Editing a nanobody against a Legionella protein

The target is a putative anti-anti-sigma factor from Legionella.

Target sequence: MNKVDFKPDVDLTFKSVVEVRAKLYQTLMDDKTNLFTLDLSSVKHCDSAGLALLIEARKLCKKSNKAFEVIGMPAETQALAEFCGVKSILQAV

Starting nanobody, numbered sequentially like the target: DVQLQASGGGSVQAGGSLRLSCVASQNVSSFDLLGWYRQVPGSQRERVALIHNGKIDYAGSVEGRFTISRDNAKNSIYLQMNNLKPEDSAVYYCRADSDFIYWGQGTQVTVSS

All structures here are computer models, and the effects on binding are predicted from them rather than measured.

What happens when the nanobody takes Asn53 to Asp in its CDR2 loop and Ser98 to Val in CDR3? It is predicted to bind far worse. Asn53 originally hydrogen-bonds to target Asn65, and the backbone of Ser98 to target Arg58 and Lys62. The variant cannot be placed reliably, and this round cannot separate the two edits. The starting design remains the reference, the design to beat.

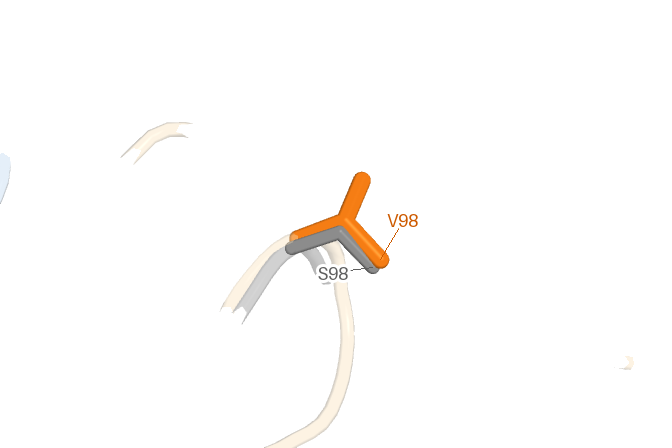
Ser98 to Val, with no target residue near enough to draw; close-ups show old side chains in gray, new ones in orange and target residues in blue. Here and below, any dashes link polar atoms that lie close in one sampled model; a bond that most other predictions lack is treated as absent in the text.

How does His52 to Lys fare? It comes out behind in the prediction. The histidine rests against target Asn65, Lys66 and Ala67, whereas the variant's placement is uncertain. A flexible, charged chain may be a poor substitute for that ring.

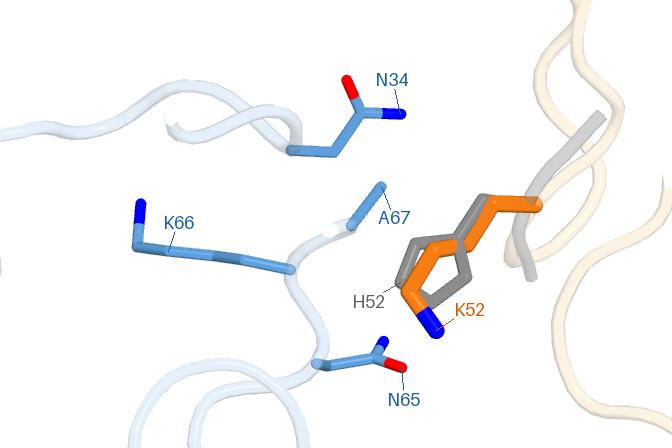
His52 to Lys beside target Asn34, Asn65, Lys66 and Ala67.

What about Asp97 to Asn in CDR3? Predicted binding is far worse. Asp97 only grazes target Arg58, yet without it no reliable complex emerges. Since Asn has nearly the same shape, the negative charge probably matters.

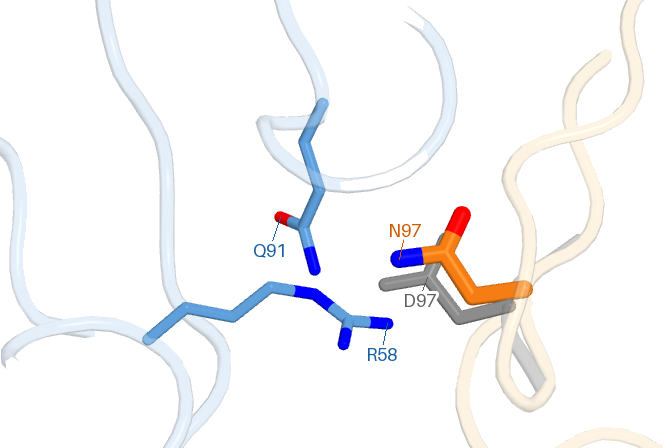
Asp97 to Asn with target Arg58 and Gln91.

What if Asp97 to Tyr comes with Phe100 to Leu? The pair falls far behind in the prediction. It removes the charge near target Arg58 and the ring lying against target Ser88 and Ile89, and the new contacts are uncertain. Lost charge would fit the previous round, though either edit could contribute.

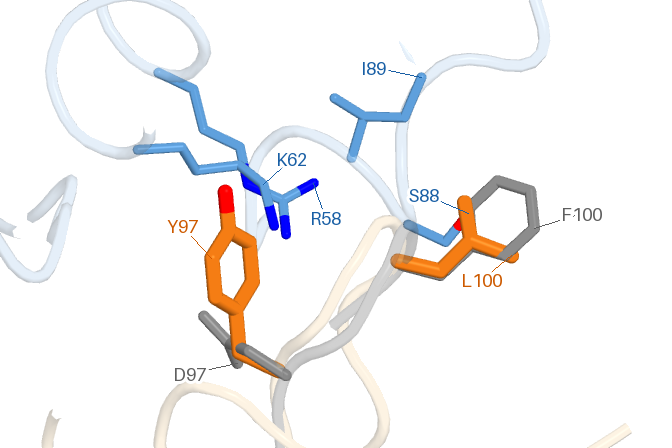
Asp97 to Tyr and Phe100 to Leu, laid onto the reference's pose, with target Arg58, Lys62, Ser88 and Ile89.

How does Ser98 to Asp compare? The prediction is about level, so the reference stays. Both residues hydrogen-bond to target Arg58 and Lys62 through their backbone, which may explain why this swap matters little.

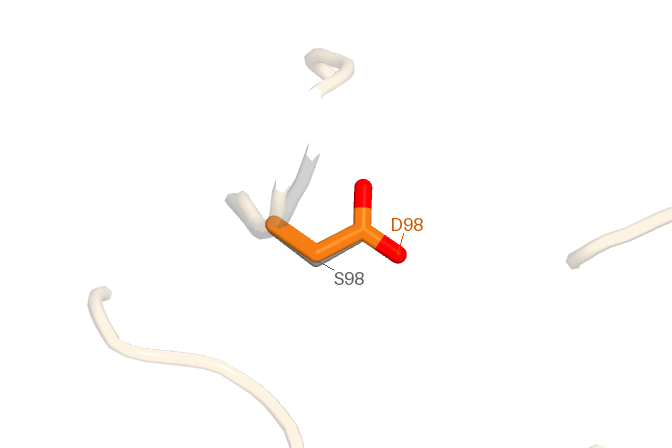
Ser98 to Asp, with no target residue near enough to draw.

What follows from Lys55 to Asn in CDR2 and Arg95 to Lys in CDR3? The design is predicted to bind better and becomes the reference. Asn55 sits against target Asn34, which Lys55 only brushed, while Lys95 gives up arginine's hydrogen bond to the backbone of target Phe68. Elsewhere, binder His52 gains a hydrogen bond to the backbone of target Ala67, and binder Asp97 gains salt bridges to target Arg58 and Lys62. These indirect gains may explain the result, but neither edit can claim it alone.

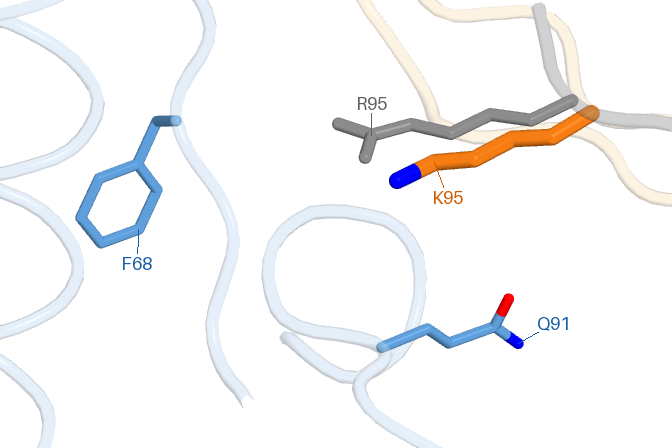
Arg95 to Lys with target Phe68 and Gln91.

Where do Asp57 to Gln and Asp99 to Asn leave the nanobody? It is predicted to bind about as well, and neither edit is kept. Position 57 stays at the fringe near target Leu35, and position 99 keeps its backbone hydrogen bond to target Arg58. Neither acid appears essential.

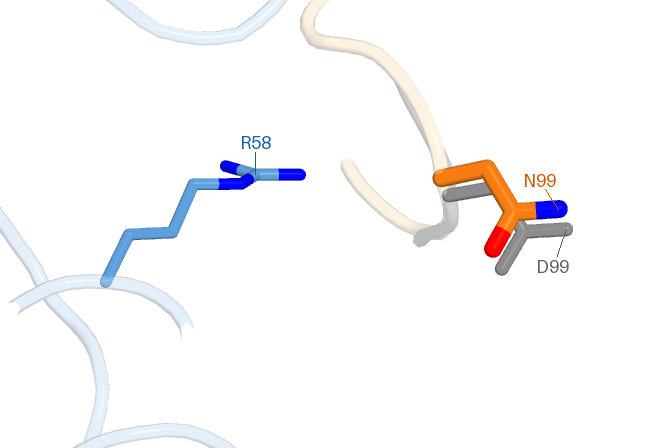
Asp99 to Asn beside target Arg58.

What do Ser98 to Thr and Ile101 to Val do together? They come out behind in the prediction. Both positions keep their backbone hydrogen bonds, but Val101 leans on target Gln91 where Ile101 met target Ile89. Losing that hydrophobic contact may be the cost, although Thr98 could share responsibility.

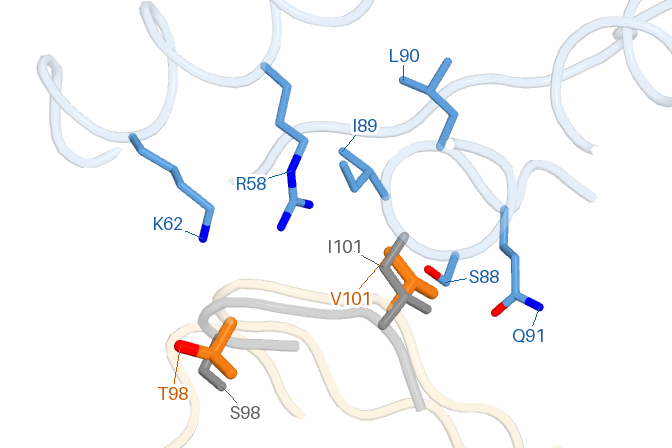
Ser98 to Thr and Ile101 to Val with target Arg58, Lys62, Ser88, Ile89 and Gln91.

And Asn53 to Asp by itself? This variant is predicted to bind worse. Either residue makes only glancing contact with target Asn65 here, so the local contacts explain little. Neighbouring binder His52 does lose its hydrogen bond to target Ala67.

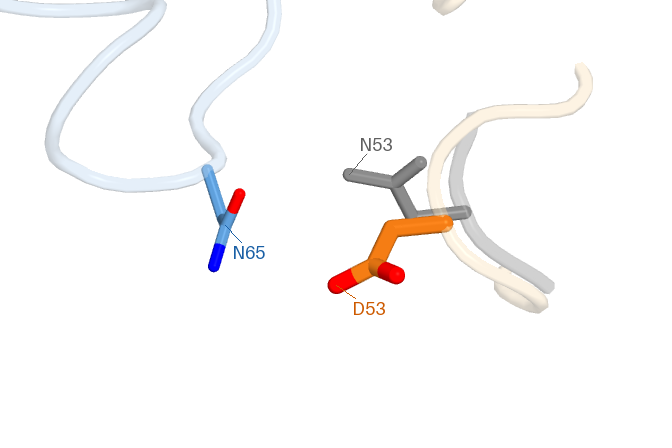
Asn53 to Asp beside target Asn65.

How do Asn55 to Phe and Ser98 to Lys fare? They come out ahead in the prediction, and both join the reference. Phe55 still lies against target Asn34, and Lys98 keeps the backbone bonds to target Arg58 and Lys62, while binder His52 loses its bond to target Ala67. The broad ring may cover more surface, but the contacts offer no clear explanation.

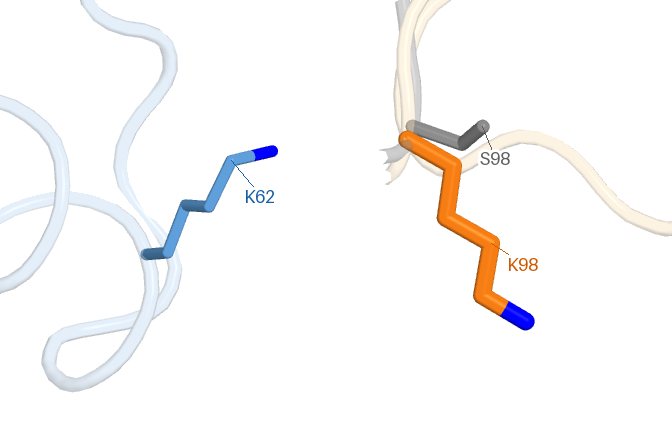
Ser98 to Lys beside target Lys62.

What does Lys95 to His bring? Predicted binding is worse. Lysine's light touch on target Gln91 gives way to no lasting contact. Binder His52 also slips off target Asn65 and Lys66, which may outweigh gains such as a hydrogen bond from binder Tyr37 to target Glu69.

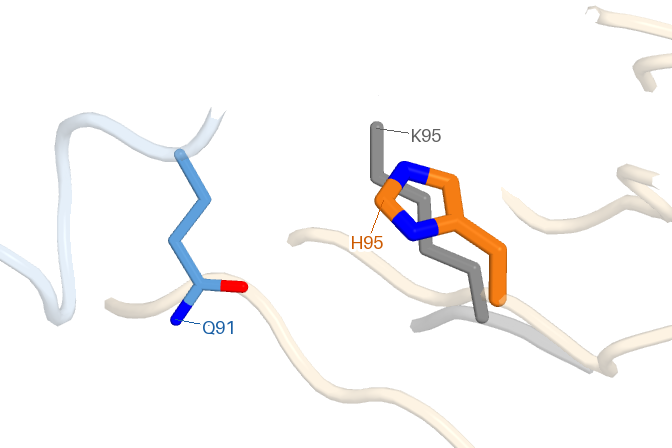
Lys95 to His near target Gln91.

What about Leu50 to Tyr in CDR2? It is predicted to bind better and is carried forward. Leucine hardly reaches target Leu35, whereas the larger ring settles against it, plausibly filling a hydrophobic gap. The binder's framework adjusts too: Tyr37 and the backbone of Arg47 gain hydrogen bonds to target Glu69 and Asn2 respectively, while binder Gln44 loses its bonds to the target backbone.

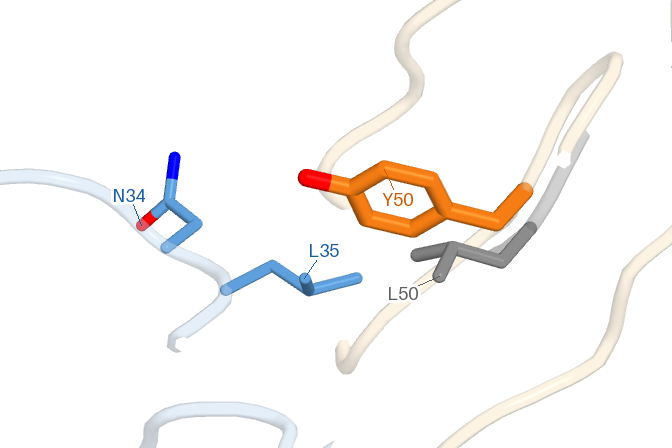
Leu50 to Tyr with target Asn34 and Leu35.

How does the nanobody respond to Asp32 to Glu in CDR1 plus Ile101 to Tyr? It lands far behind in the prediction. Glu32 keeps the salt bridge to target Lys62. Tyr101 loses a backbone bond to target Gln91 but adds contacts with target Phe68 and Leu90. The contacts do not explain so large a drop, though the bigger side chains may strain the fit.

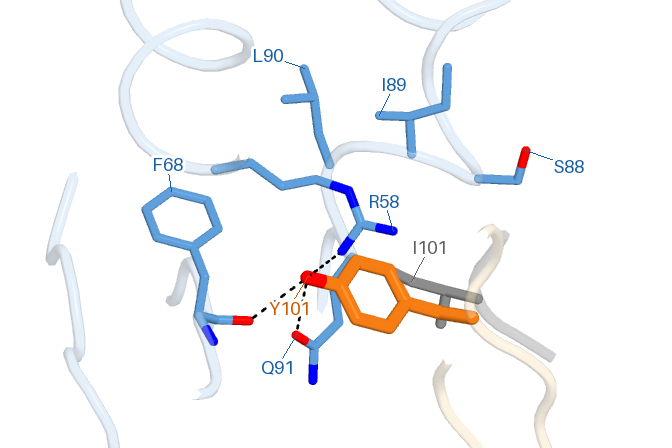
Ile101 to Tyr among target Arg58, Phe68, Ser88, Ile89, Leu90 and Gln91.

What if the only edit is Ile101 to Asp? The design is predicted to bind far worse. Isoleucine nestles against target Ile89 and Gln91 and pairs its backbone with that of target Ser88, while the variant finds no dependable placement. Burying a charge on this partly hydrophobic patch is probably costly.

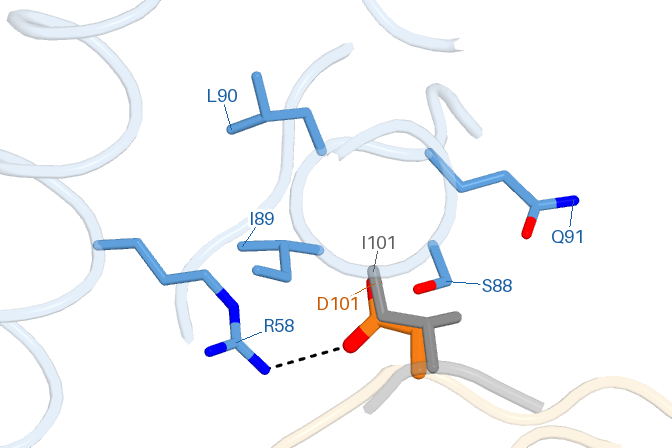
Ile101 to Asp with target Arg58, Ser88, Ile89, Leu90 and Gln91.

Where does Phe100 to Asn lead? It comes out ahead in the prediction and enters the reference. Phenylalanine lay against target Ser88 and Ile89, whereas asparagine lets go of Ile89, stays against Ser88 and hydrogen-bonds to it. A small polar amide seems to suit that serine.

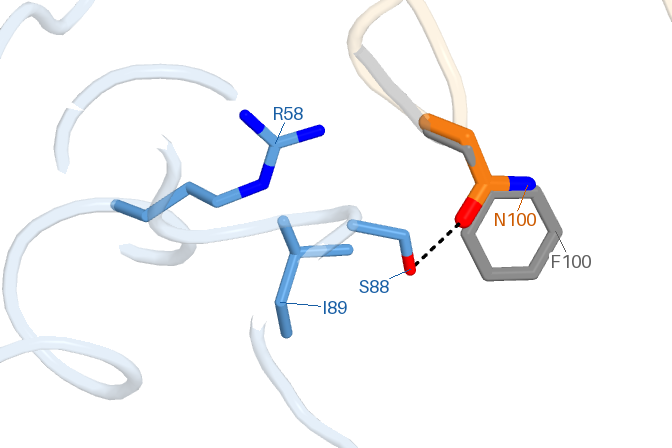
Phe100 to Asn with target Arg58, Ser88 and Ile89.

How about His52 to Leu? Binding is predicted to be far worse. In this reference, histidine spans target Asn65, Lys66 and Ala67 and hydrogen-bonds to the Ala67 backbone, while leucine retains only the Lys66 contact. Together with the lysine result, this suggests that the site favors a flat, polar ring.

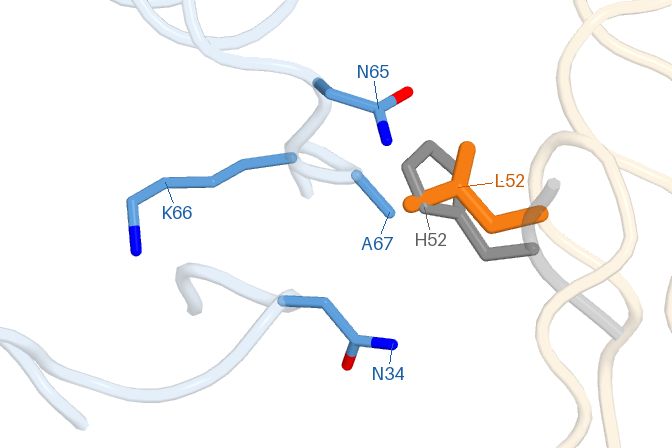
His52 to Leu beside target Asn34, Asn65, Lys66 and Ala67.

What happens on changing Lys98 to Ser, the original residue? The prediction is essentially a tie, so Lys98 stays. The backbone bonds to target Arg58 and Lys62 persist, and binder Asp97 gains a salt bridge to that lysine. This hints that Phe55 mattered more in the round that introduced Lys98.

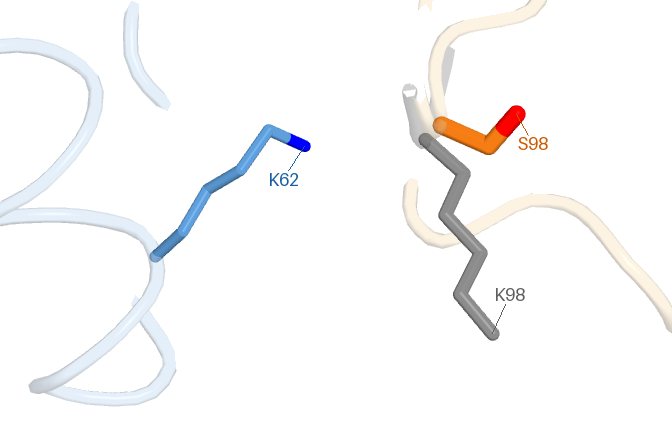
Lys98 to Ser beside target Lys62.

What comes of Asp32 to Ser with Asn53 to His? The pair is predicted to bind far worse and is dropped. The old residues supply a salt bridge to target Lys62 and a hydrogen bond to target Asn65, and the variant has no trustworthy placement. Either edit could be responsible.

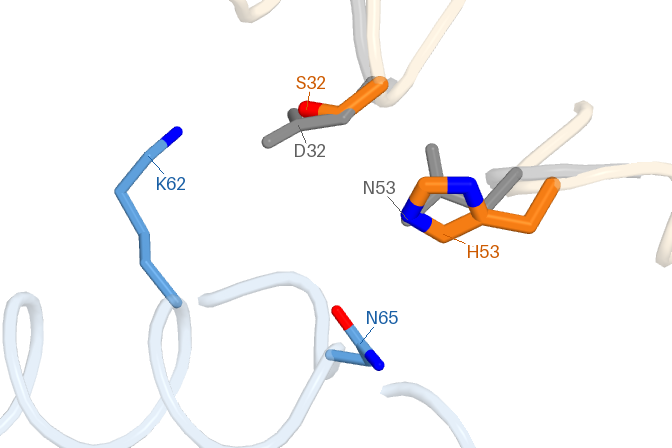
Asp32 to Ser and Asn53 to His with target Lys62 and Asn65.

The best design overall carries Leu50 to Tyr, Lys55 to Phe, Arg95 to Lys, Ser98 to Lys and Phe100 to Asn. It is predicted to bind far better than the start, with a confidently modelled interface.

Final sequence: DVQLQASGGGSVQAGGSLRLSCVASQNVSSFDLLGWYRQVPGSQRERVAYIHNGFIDYAGSVEGRFTISRDNAKNSIYLQMNNLKPEDSAVYYCKADKDNIYWGQGTQVTVSS

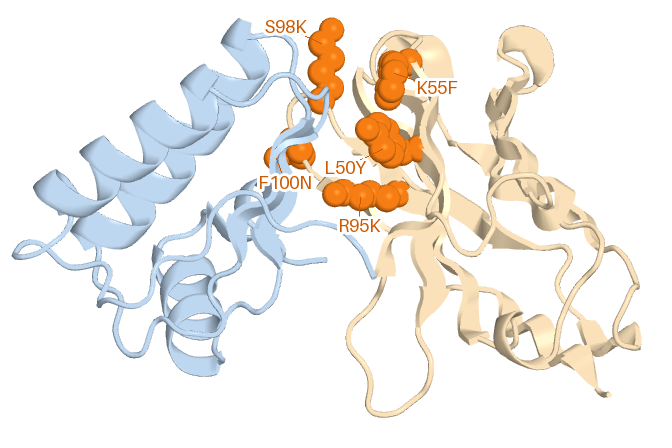
The whole final complex, with the target in pale blue, the binder in pale orange and side chains that differ from the start as orange spheres.

Against this target, the predictions favor aspartates at binder positions 32 and 97, facing target Lys62 and Arg58 respectively. In CDR2 they favor His52 along target Asn65 to Ala67, neutral Asn53 beside it, and aromatic rings at 50 and probably 55, against target Leu35 and Asn34. In the final model, binder Tyr37, Arg47 and Lys95 meet target Glu69 with a hydrogen bond and salt bridges, while binder Arg45 and Trp103 cover target Val93, although those framework positions go untested.

In CDR3, the predictions prefer a small polar residue at 100 for target Ser88 and hydrophobic isoleucine at 101 for target Ile89. Binder positions 98 and 99 work through their backbones, and 98 accepts Ser, Asp or Lys, while Val and Thr appear there only in losing pairs. The edits to avoid are those that remove the charge at 97, replace His52, put histidine at 95 or put an acid at 53 or 101. Changing Asp32 or resizing Ile101 also looks unfavorable, though that evidence comes from paired edits.